Our target is ATP synthase subunit delta from Bacteroidota, with this sequence: MNTARIAVRYAKALFDLALEKNAVNGVYRDMKNISLLCTMDEVKSVISNPVIPLQKRKDAIIALAGDGADKLTINFIDLIFTHGRGEYLAAAARNFMDLTRRHRGIRQVTLTTAVPVSGEMKREMAALLDDQDPGKIEFNEQTDKSIIGGFILRVDDSYIDASVRNRLNRFRKEFSLAGYAE

We start from this 65-residue minibinder: MRKEAIREALRVYREYEAAGDSKKAYDEMFEVLEEAGFSKLEQLKLGLIAKEGNETDEEIERMFE

Structure prediction before any mutation:
């Protein structure tokens, strides 16, 4: 089965056009949403069920994409379903997101904390980073109790050590040097 | 020559789309482009543009230069 080739071709066509229309960010948002929706059993059932007429399957997916979806996203859903390739929609969405990441250069971001951050805080941080530079951030989370508290943020080769461990080490150094100077 | 093929493909698409046969609109458009030597990628790209319907033929032709 050559599912990857078909999905890649559709994704590349969409990506090339989105670039020309300055719509990559909007279409990326839509492809991200579609990719998530396609993990749901209910959506998979609609896409792959031959009993459901093609037009109804297409209309259902367009409705799920939402009123805020880029017109190019809507046209893409129409084309892929009308051309009989609707089962590749999820893979095409993932490939579009990969193309966006490669085009823009993916930056590695690692957050290290002493205790696991809440899911809400994690989502807020990821959203803030993604909003400034959509699709350019690969966000990784680590827990390291040895930092005691605070955080260490690494972006590629640069980092900020705002941990309690670092603050205590700097304090010890300053205290030790002040002791010698006395 | 590529411009002429793009114009004929768009004309065929619009004719069948107006007639309510979207599958045939794409099939006939892609056949025109295939015969003119357009790649599969270029064919899909034009299919997306044609559905939108907002560009002039000249604007579309520039996208394929």
């Amino acid at each position: 089965m050559n599912t990857a080739r078909i999905a890649v071709r559709y994704a590349k066509a969409l990506f090339d056009l989105a670039l020309e229309k300055n719509a990559v960010n909007g279409v990326y948002r839509d492809m991200k949403n579609i990719s998530l929706l396609c993990t749901m059993d209910e959506v998979k059932s609609v896409i792959s069920n031959p009993v459901i007429p093609l037009q109804k399957r297409k209309d259902a997916i367009i409705a799920l994409a939402g009123d805020g979806a880029d017109k190019l996203t809507i046209n893409f859903i129409d084309l892929i379903f009308t051309h009989g390739r609707g089962e590749y929609l999820a893979a095409a969405a993932r490939n579009f997101m990969d193309l966006t990441r490669r085009h823009r250069g993916i930056r590695q971001v690692t957050l290290t904390t002493a205790v696991p951050v809440s899911g809400e805080m994690k989502r807020e941080m990821a959203a803030l980073l993604d909003d400034q530079d959509p699709g350019k951030i690969e966000f990784n989370e680590q827990t390291d109790k040895s930092i005691i508290g605070g955080f260490i943020l690494r972006v590629d080769d640069s980092y900020i050590d705002a941990s309690v461990r670092n603050r205590l080490n700097r304090f010890r150094k300053e205290f030790s040097l002040a002791g010698y100077a006395e | 020559m590529r411009k002429e093929a793009i114009r004929e493909a768009l004309r065929v698409y619009r004719e069948y789309e107006a007639a309510g046969d979207s599958k045939k609109a794409y099939d006939e458009m892609f056949e025109v482009l295939e015969e003119a030597g357009f790649s599969k990628l270029e064919q899909l790209k034009l299919g997306l543009i044609a559905k939108e319907g907002n560009e002039t033929d000249e604007e579309i032709e520039r996208m394929f230069e």

Every structure and every shift in binding that follows is a computed prediction, with nothing measured in the lab.

The first variant is L41R, and the binder bearing it is predicted to stick to the target better than the starting design. Leu41, in the binder's third helix, rests against the target's Lys12 and Ala13. Arginine keeps those contacts and adds a salt bridge to the target's Asp16. It also brings a positive charge close to Lys12, but the new pairing presumably outweighs that repulsion. We keep L41R, and this variant becomes the reference, the best design so far and the one we build on.

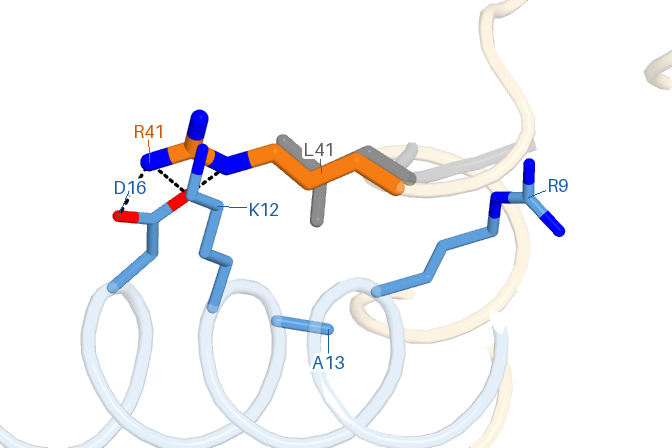
L41R is shown with the old side chain in gray, the new one in orange, and the target's Arg9, Lys12, Ala13 and Asp16 in blue. The close-ups each come from a single predicted structure, whose polar contacts are dashed; a bond that most other predictions lack is treated as absent in the text.

As for V32I, this variant is expected to bind just like the reference. Position 32 lies in the binder's second helix, and neither valine nor the slightly larger isoleucine makes a lasting contact with the target. We stay with valine.

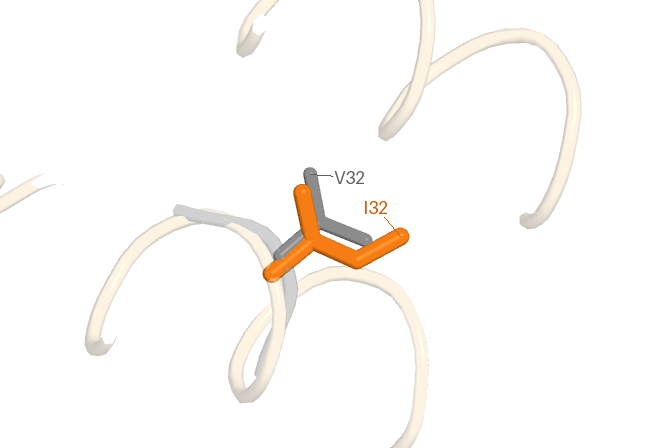
V32I is shown on the binder, with no target residue near enough to draw.

L44F seems to diminish the predicted affinity. Leu44, in the third helix, lies against the target's Arg9 and Tyr10. Phenylalanine keeps Tyr10, loses Arg9, and reaches Ala13, Phe76 and Leu79, while the binder's Lys45 picks up a contact with the target's Asp16. So touching more of the target need not help. Perhaps the rigid ring fits this space less comfortably than leucine's branched chain. Leu44 stays.

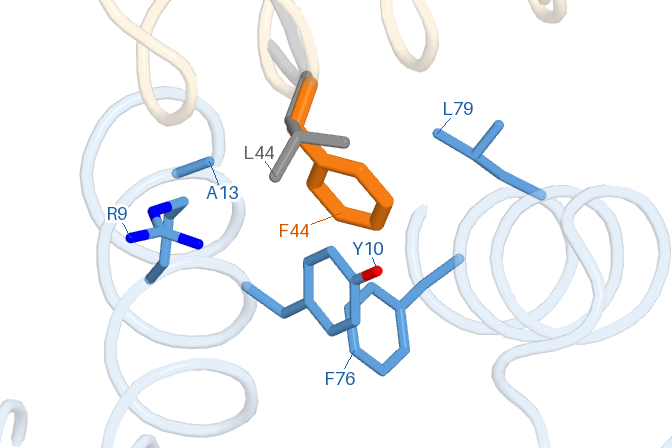
L44F appears among the target's Arg9, Tyr10, Ala13, Phe76 and Leu79.

The binder bearing E55R is modelled as holding the target better than the reference does. Glu55, in a binder loop, forms a salt bridge with the target's Lys21, and arginine replaces that attraction with like charges side by side, which hardly explains a gain. The binder's Glu52, already paired with Lys21 in the starting design, now also settles against that lysine. This may contribute, but the cause remains uncertain. E55R joins L41R in the reference.

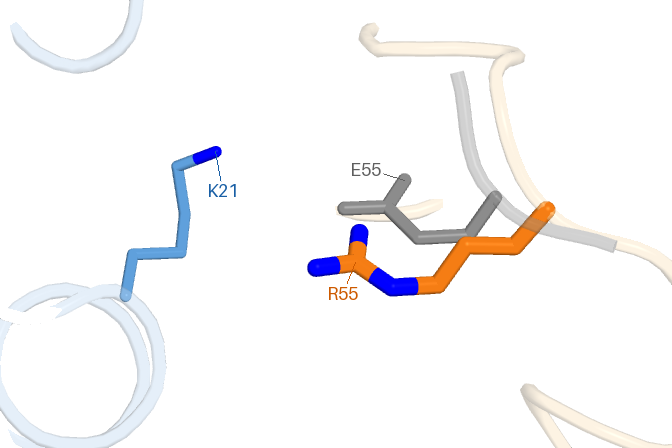
E55R is drawn beside the target's Lys21.

With L44A, the computed binding is far looser. Leucine's contacts with the target's Arg9 and Tyr10 disappear, and alanine only grazes Ala13 and Leu79. A lone methyl group probably leaves a hollow in the interface. Taken together with phenylalanine, this suggests a site that is particular about both size and shape, and we retain leucine.

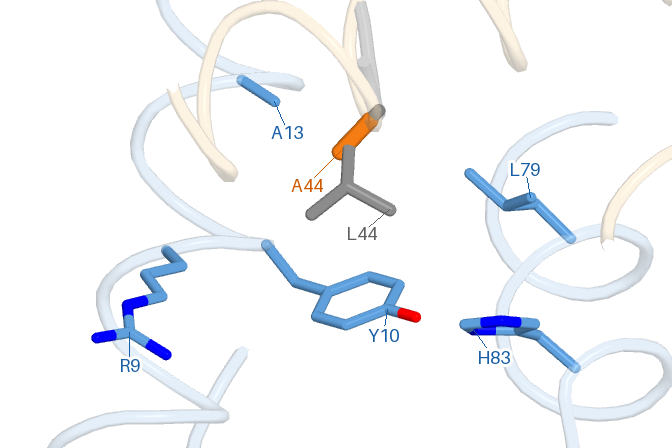
L44A is shown with the target's Arg9, Tyr10, Ala13, Leu79 and His83.

M63E appears to lower the modelled affinity. Met63, in the binder's fourth helix, just brushes the target's Leu17 and Glu20. Glutamate lies against Glu20, putting negative charges together. The binder's Arg55 gains a salt bridge to that same Glu20, but apparently this does not compensate. Repulsion could be the cost, or it could be the loss of methionine itself. We leave this change behind.

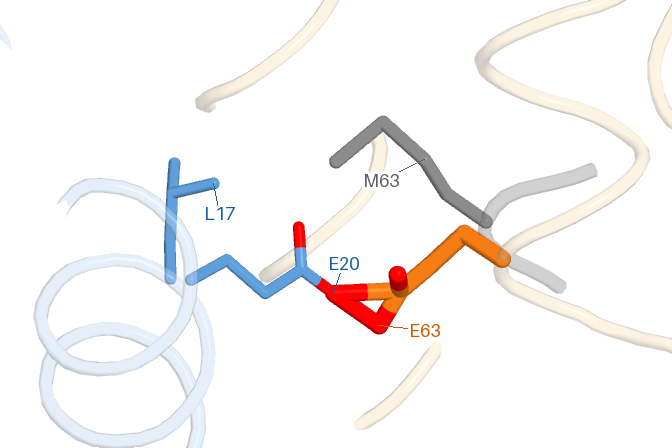
M63E is seen next to the target's Leu17 and Glu20.

The binder carrying S22D is predicted to stick about as well as the reference. Ser22, in the second helix, makes glancing contact with the target's Thr82, whereas aspartate sits near the target's Asp78. Those like charges carry no evident penalty, possibly because water screens them at the rim of the interface. The reference keeps serine.

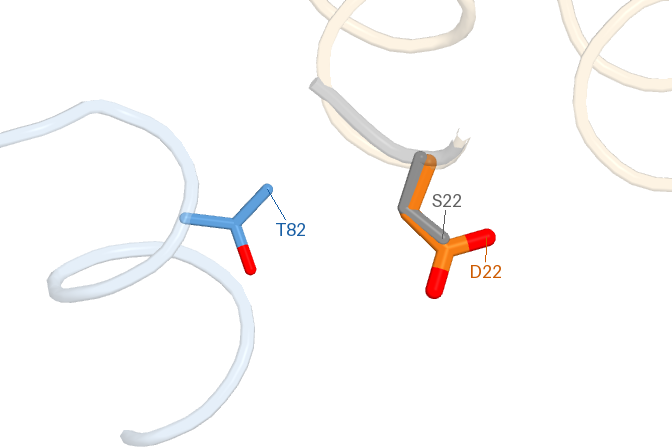
S22D is drawn with the target's Thr82.

Turning to M63R, we find looser predicted binding. Arginine trades methionine's light touch on the target's Leu17 and Glu20 for a salt bridge with Glu20. Both charges have now lost ground here, so repulsion alone cannot account for this position. A more consistent reading is that an uncharged, greasy side chain suits the spot, perhaps by supporting the binder's own fold. Met63 remains.

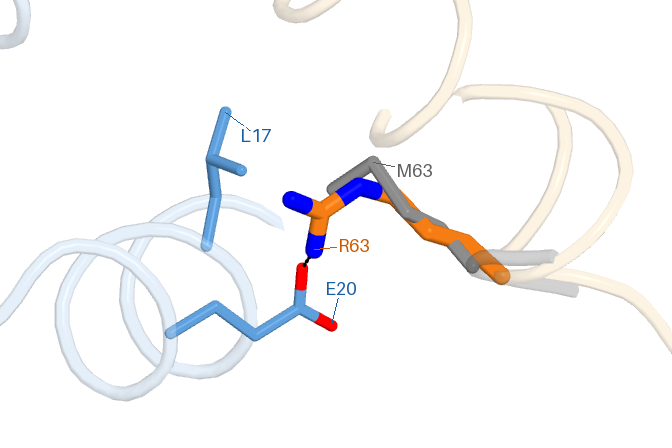
M63R is shown alongside the target's Leu17 and Glu20.

R41D/M63E seems to cut the computed affinity sharply. At binder position 41, aspartate still touches the target's Lys12, but arginine's salt bridge to Asp16 is gone. At position 63, glutamate again brings its charge near the target's Glu20. M63E alone costs less than the pair does, which suggests that Asp41 adds a penalty of its own. Neither change goes forward.

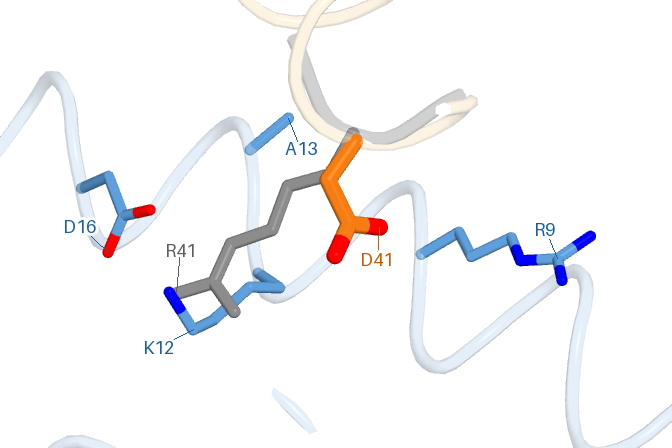
The R41D change of this pair appears with the target's Arg9, Lys12, Ala13 and Asp16.

The binder bearing K23E is expected to hold the target less well than the reference. Lys23, in the second helix, only skims the target's Thr82, and glutamate does the same. The charge is reversed, but the contacts offer no explanation for the loss. We keep lysine.

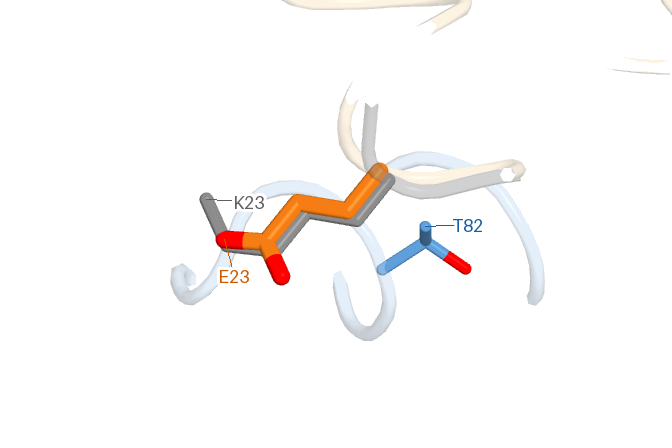
K23E is seen near the target's Thr82.

For D27L, the modelled binding is much looser. Aspartate and leucine alike make only faint contact from the second helix to the target's His83, so again the contacts do not tell us why. Aspartate might provide a longer-range attraction or help position the helix, though that is conjecture. Asp27 stays in place.

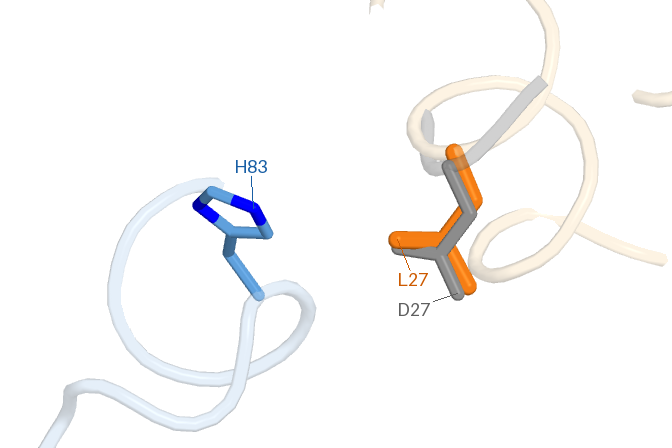
D27L is drawn beside the target's His83.

K40M/R41T seems to enhance the predicted affinity. Both positions are in the binder's third helix. Methionine lies against the target's Arg9, as lysine does in the reference, but without a positive charge. Threonine gives up the salt bridge to the target's Asp16, removes the like charge beside Lys12, and nestles against Lys12 and Ala13. Plausibly, neutral side chains suit this basic stretch of the target, although we cannot assign the gain to either change alone. Both enter the reference, alongside E55R.

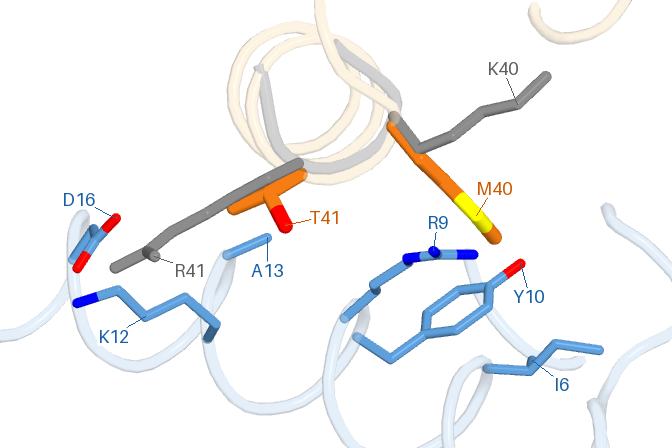
K40M/R41T is shown with the target's Ile6, Arg9, Tyr10, Lys12, Ala13 and Asp16.

With S22D on this new background, the binder is computed to stick about as well as the reference. Once more, serine's slight contact with the target's Thr82 gives way to a negative charge near Asp78. The position seems to tolerate either residue, and serine stays.

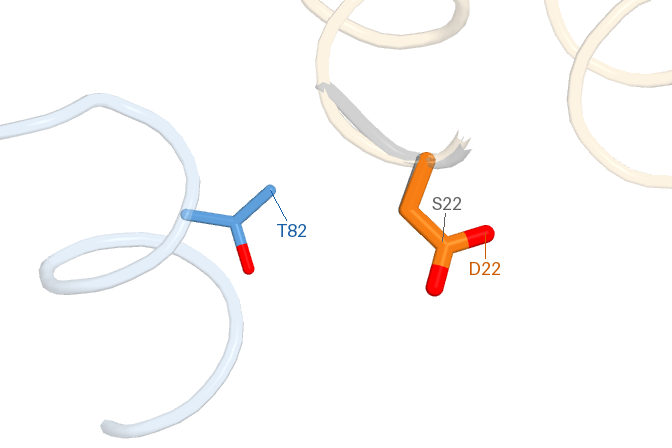
S22D appears next to the target's Thr82.

In the case of T41D, the binder is predicted to bind more loosely. Threonine rests on the target's Lys12 and Ala13, while aspartate touches Arg9 and Lys12 and loses Ala13. You might expect an acid to be welcome between basic residues, but the target's Asp16 is also nearby. Its charge, or the lost contact with Ala13, may be what counts against aspartate. We hold on to Thr41.

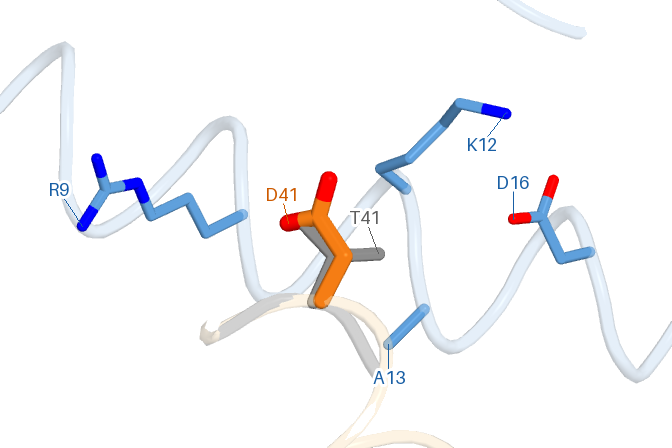
T41D is drawn among the target's Arg9, Lys12, Ala13 and Asp16.

E35N appears to leave the modelled affinity intact. Neither glutamate nor asparagine at this second-helix position has any persistent contact with the target, which is probably why removing the charge matters so little. The reference is unchanged.

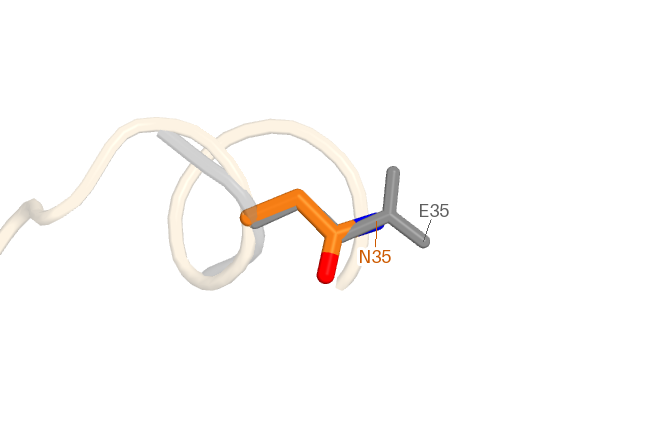
E35N is shown on the binder, with no target residue close enough to include.

The binder bearing S22D/T41D is expected to stick less well than the reference. Asp22, like serine, just brushes the target's Thr82. Asp41 again gives up Ala13 and lies against the target's Arg9 and Lys12, this time forming a salt bridge with Arg9. Since S22D alone makes little difference and T41D alone loses ground, position 41 is the likely cause, even with that bridge. We take neither change.

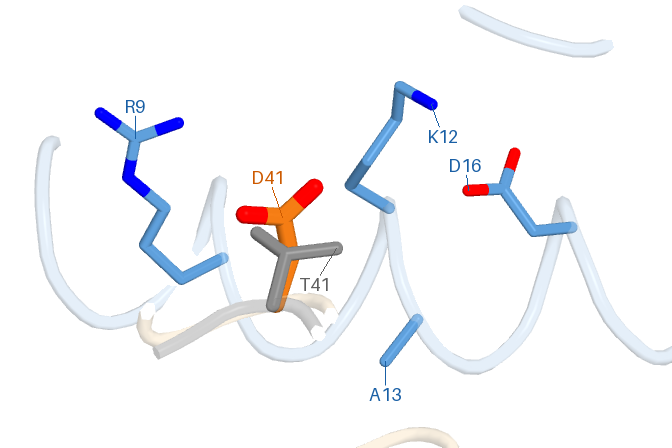
The T41D change of this pair is seen with the target's Arg9, Lys12, Ala13 and Asp16.

The best design overall, then, is K40M/L41T/E55R relative to the start. It is predicted to bind far better than the starting design, and its interface is modelled with confidence. Here is its sequence: MRKEAIREALRVYREYEAAGDSKKAYDEMFEVLEEAGFSMTEQLKLGLIAKEGNRTDEEIERMFE

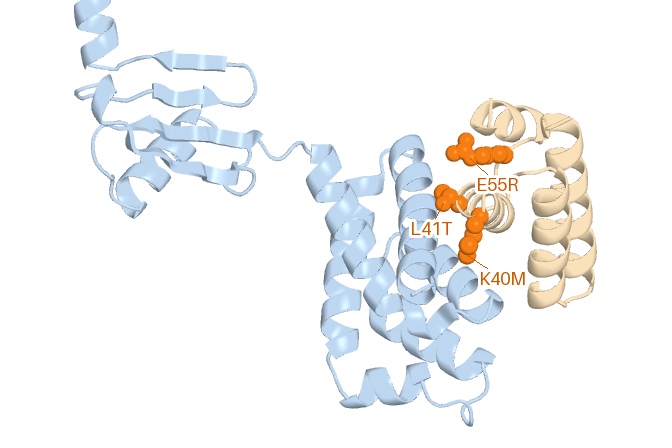
The whole final complex is shown with the target in pale blue, the binder in pale orange, and the side chains that differ from the start as orange spheres.

So what does this target want from a binder? The predictions favor a hydrophobic core laid across its helices. From the binder's third helix, Leu44 meets the target's Arg9, Tyr10 and Leu79; Leu48 sits among Leu14, Leu17, Asn75, Phe76 and Leu79; and Ile49 covers Leu17. The second helix supplies aromatic rings, with Phe30 on the target's Leu79 and His83, and Tyr26 on Leu79 and Thr82 while hydrogen bonding to Asp78. Around that core, the binder's Lys45, Lys51 and Glu52 form salt bridges with the target's Glu20, Asp78 and Lys21, respectively. Of these binder positions only 44 is varied here, so the case for the others rests on the modelled structure.

Facing the target's Arg9 and Lys12, the predictions favor the neutral pair Met40 and Thr41. They also prefer arginine to glutamate at binder position 55, for reasons the contacts leave unclear. They argue against alanine or phenylalanine in place of Leu44, aspartate at 41, and a charge of either sign in place of Met63. They also favor keeping Lys23 over glutamate and, especially, Asp27 over leucine, however lightly those binder residues touch the target.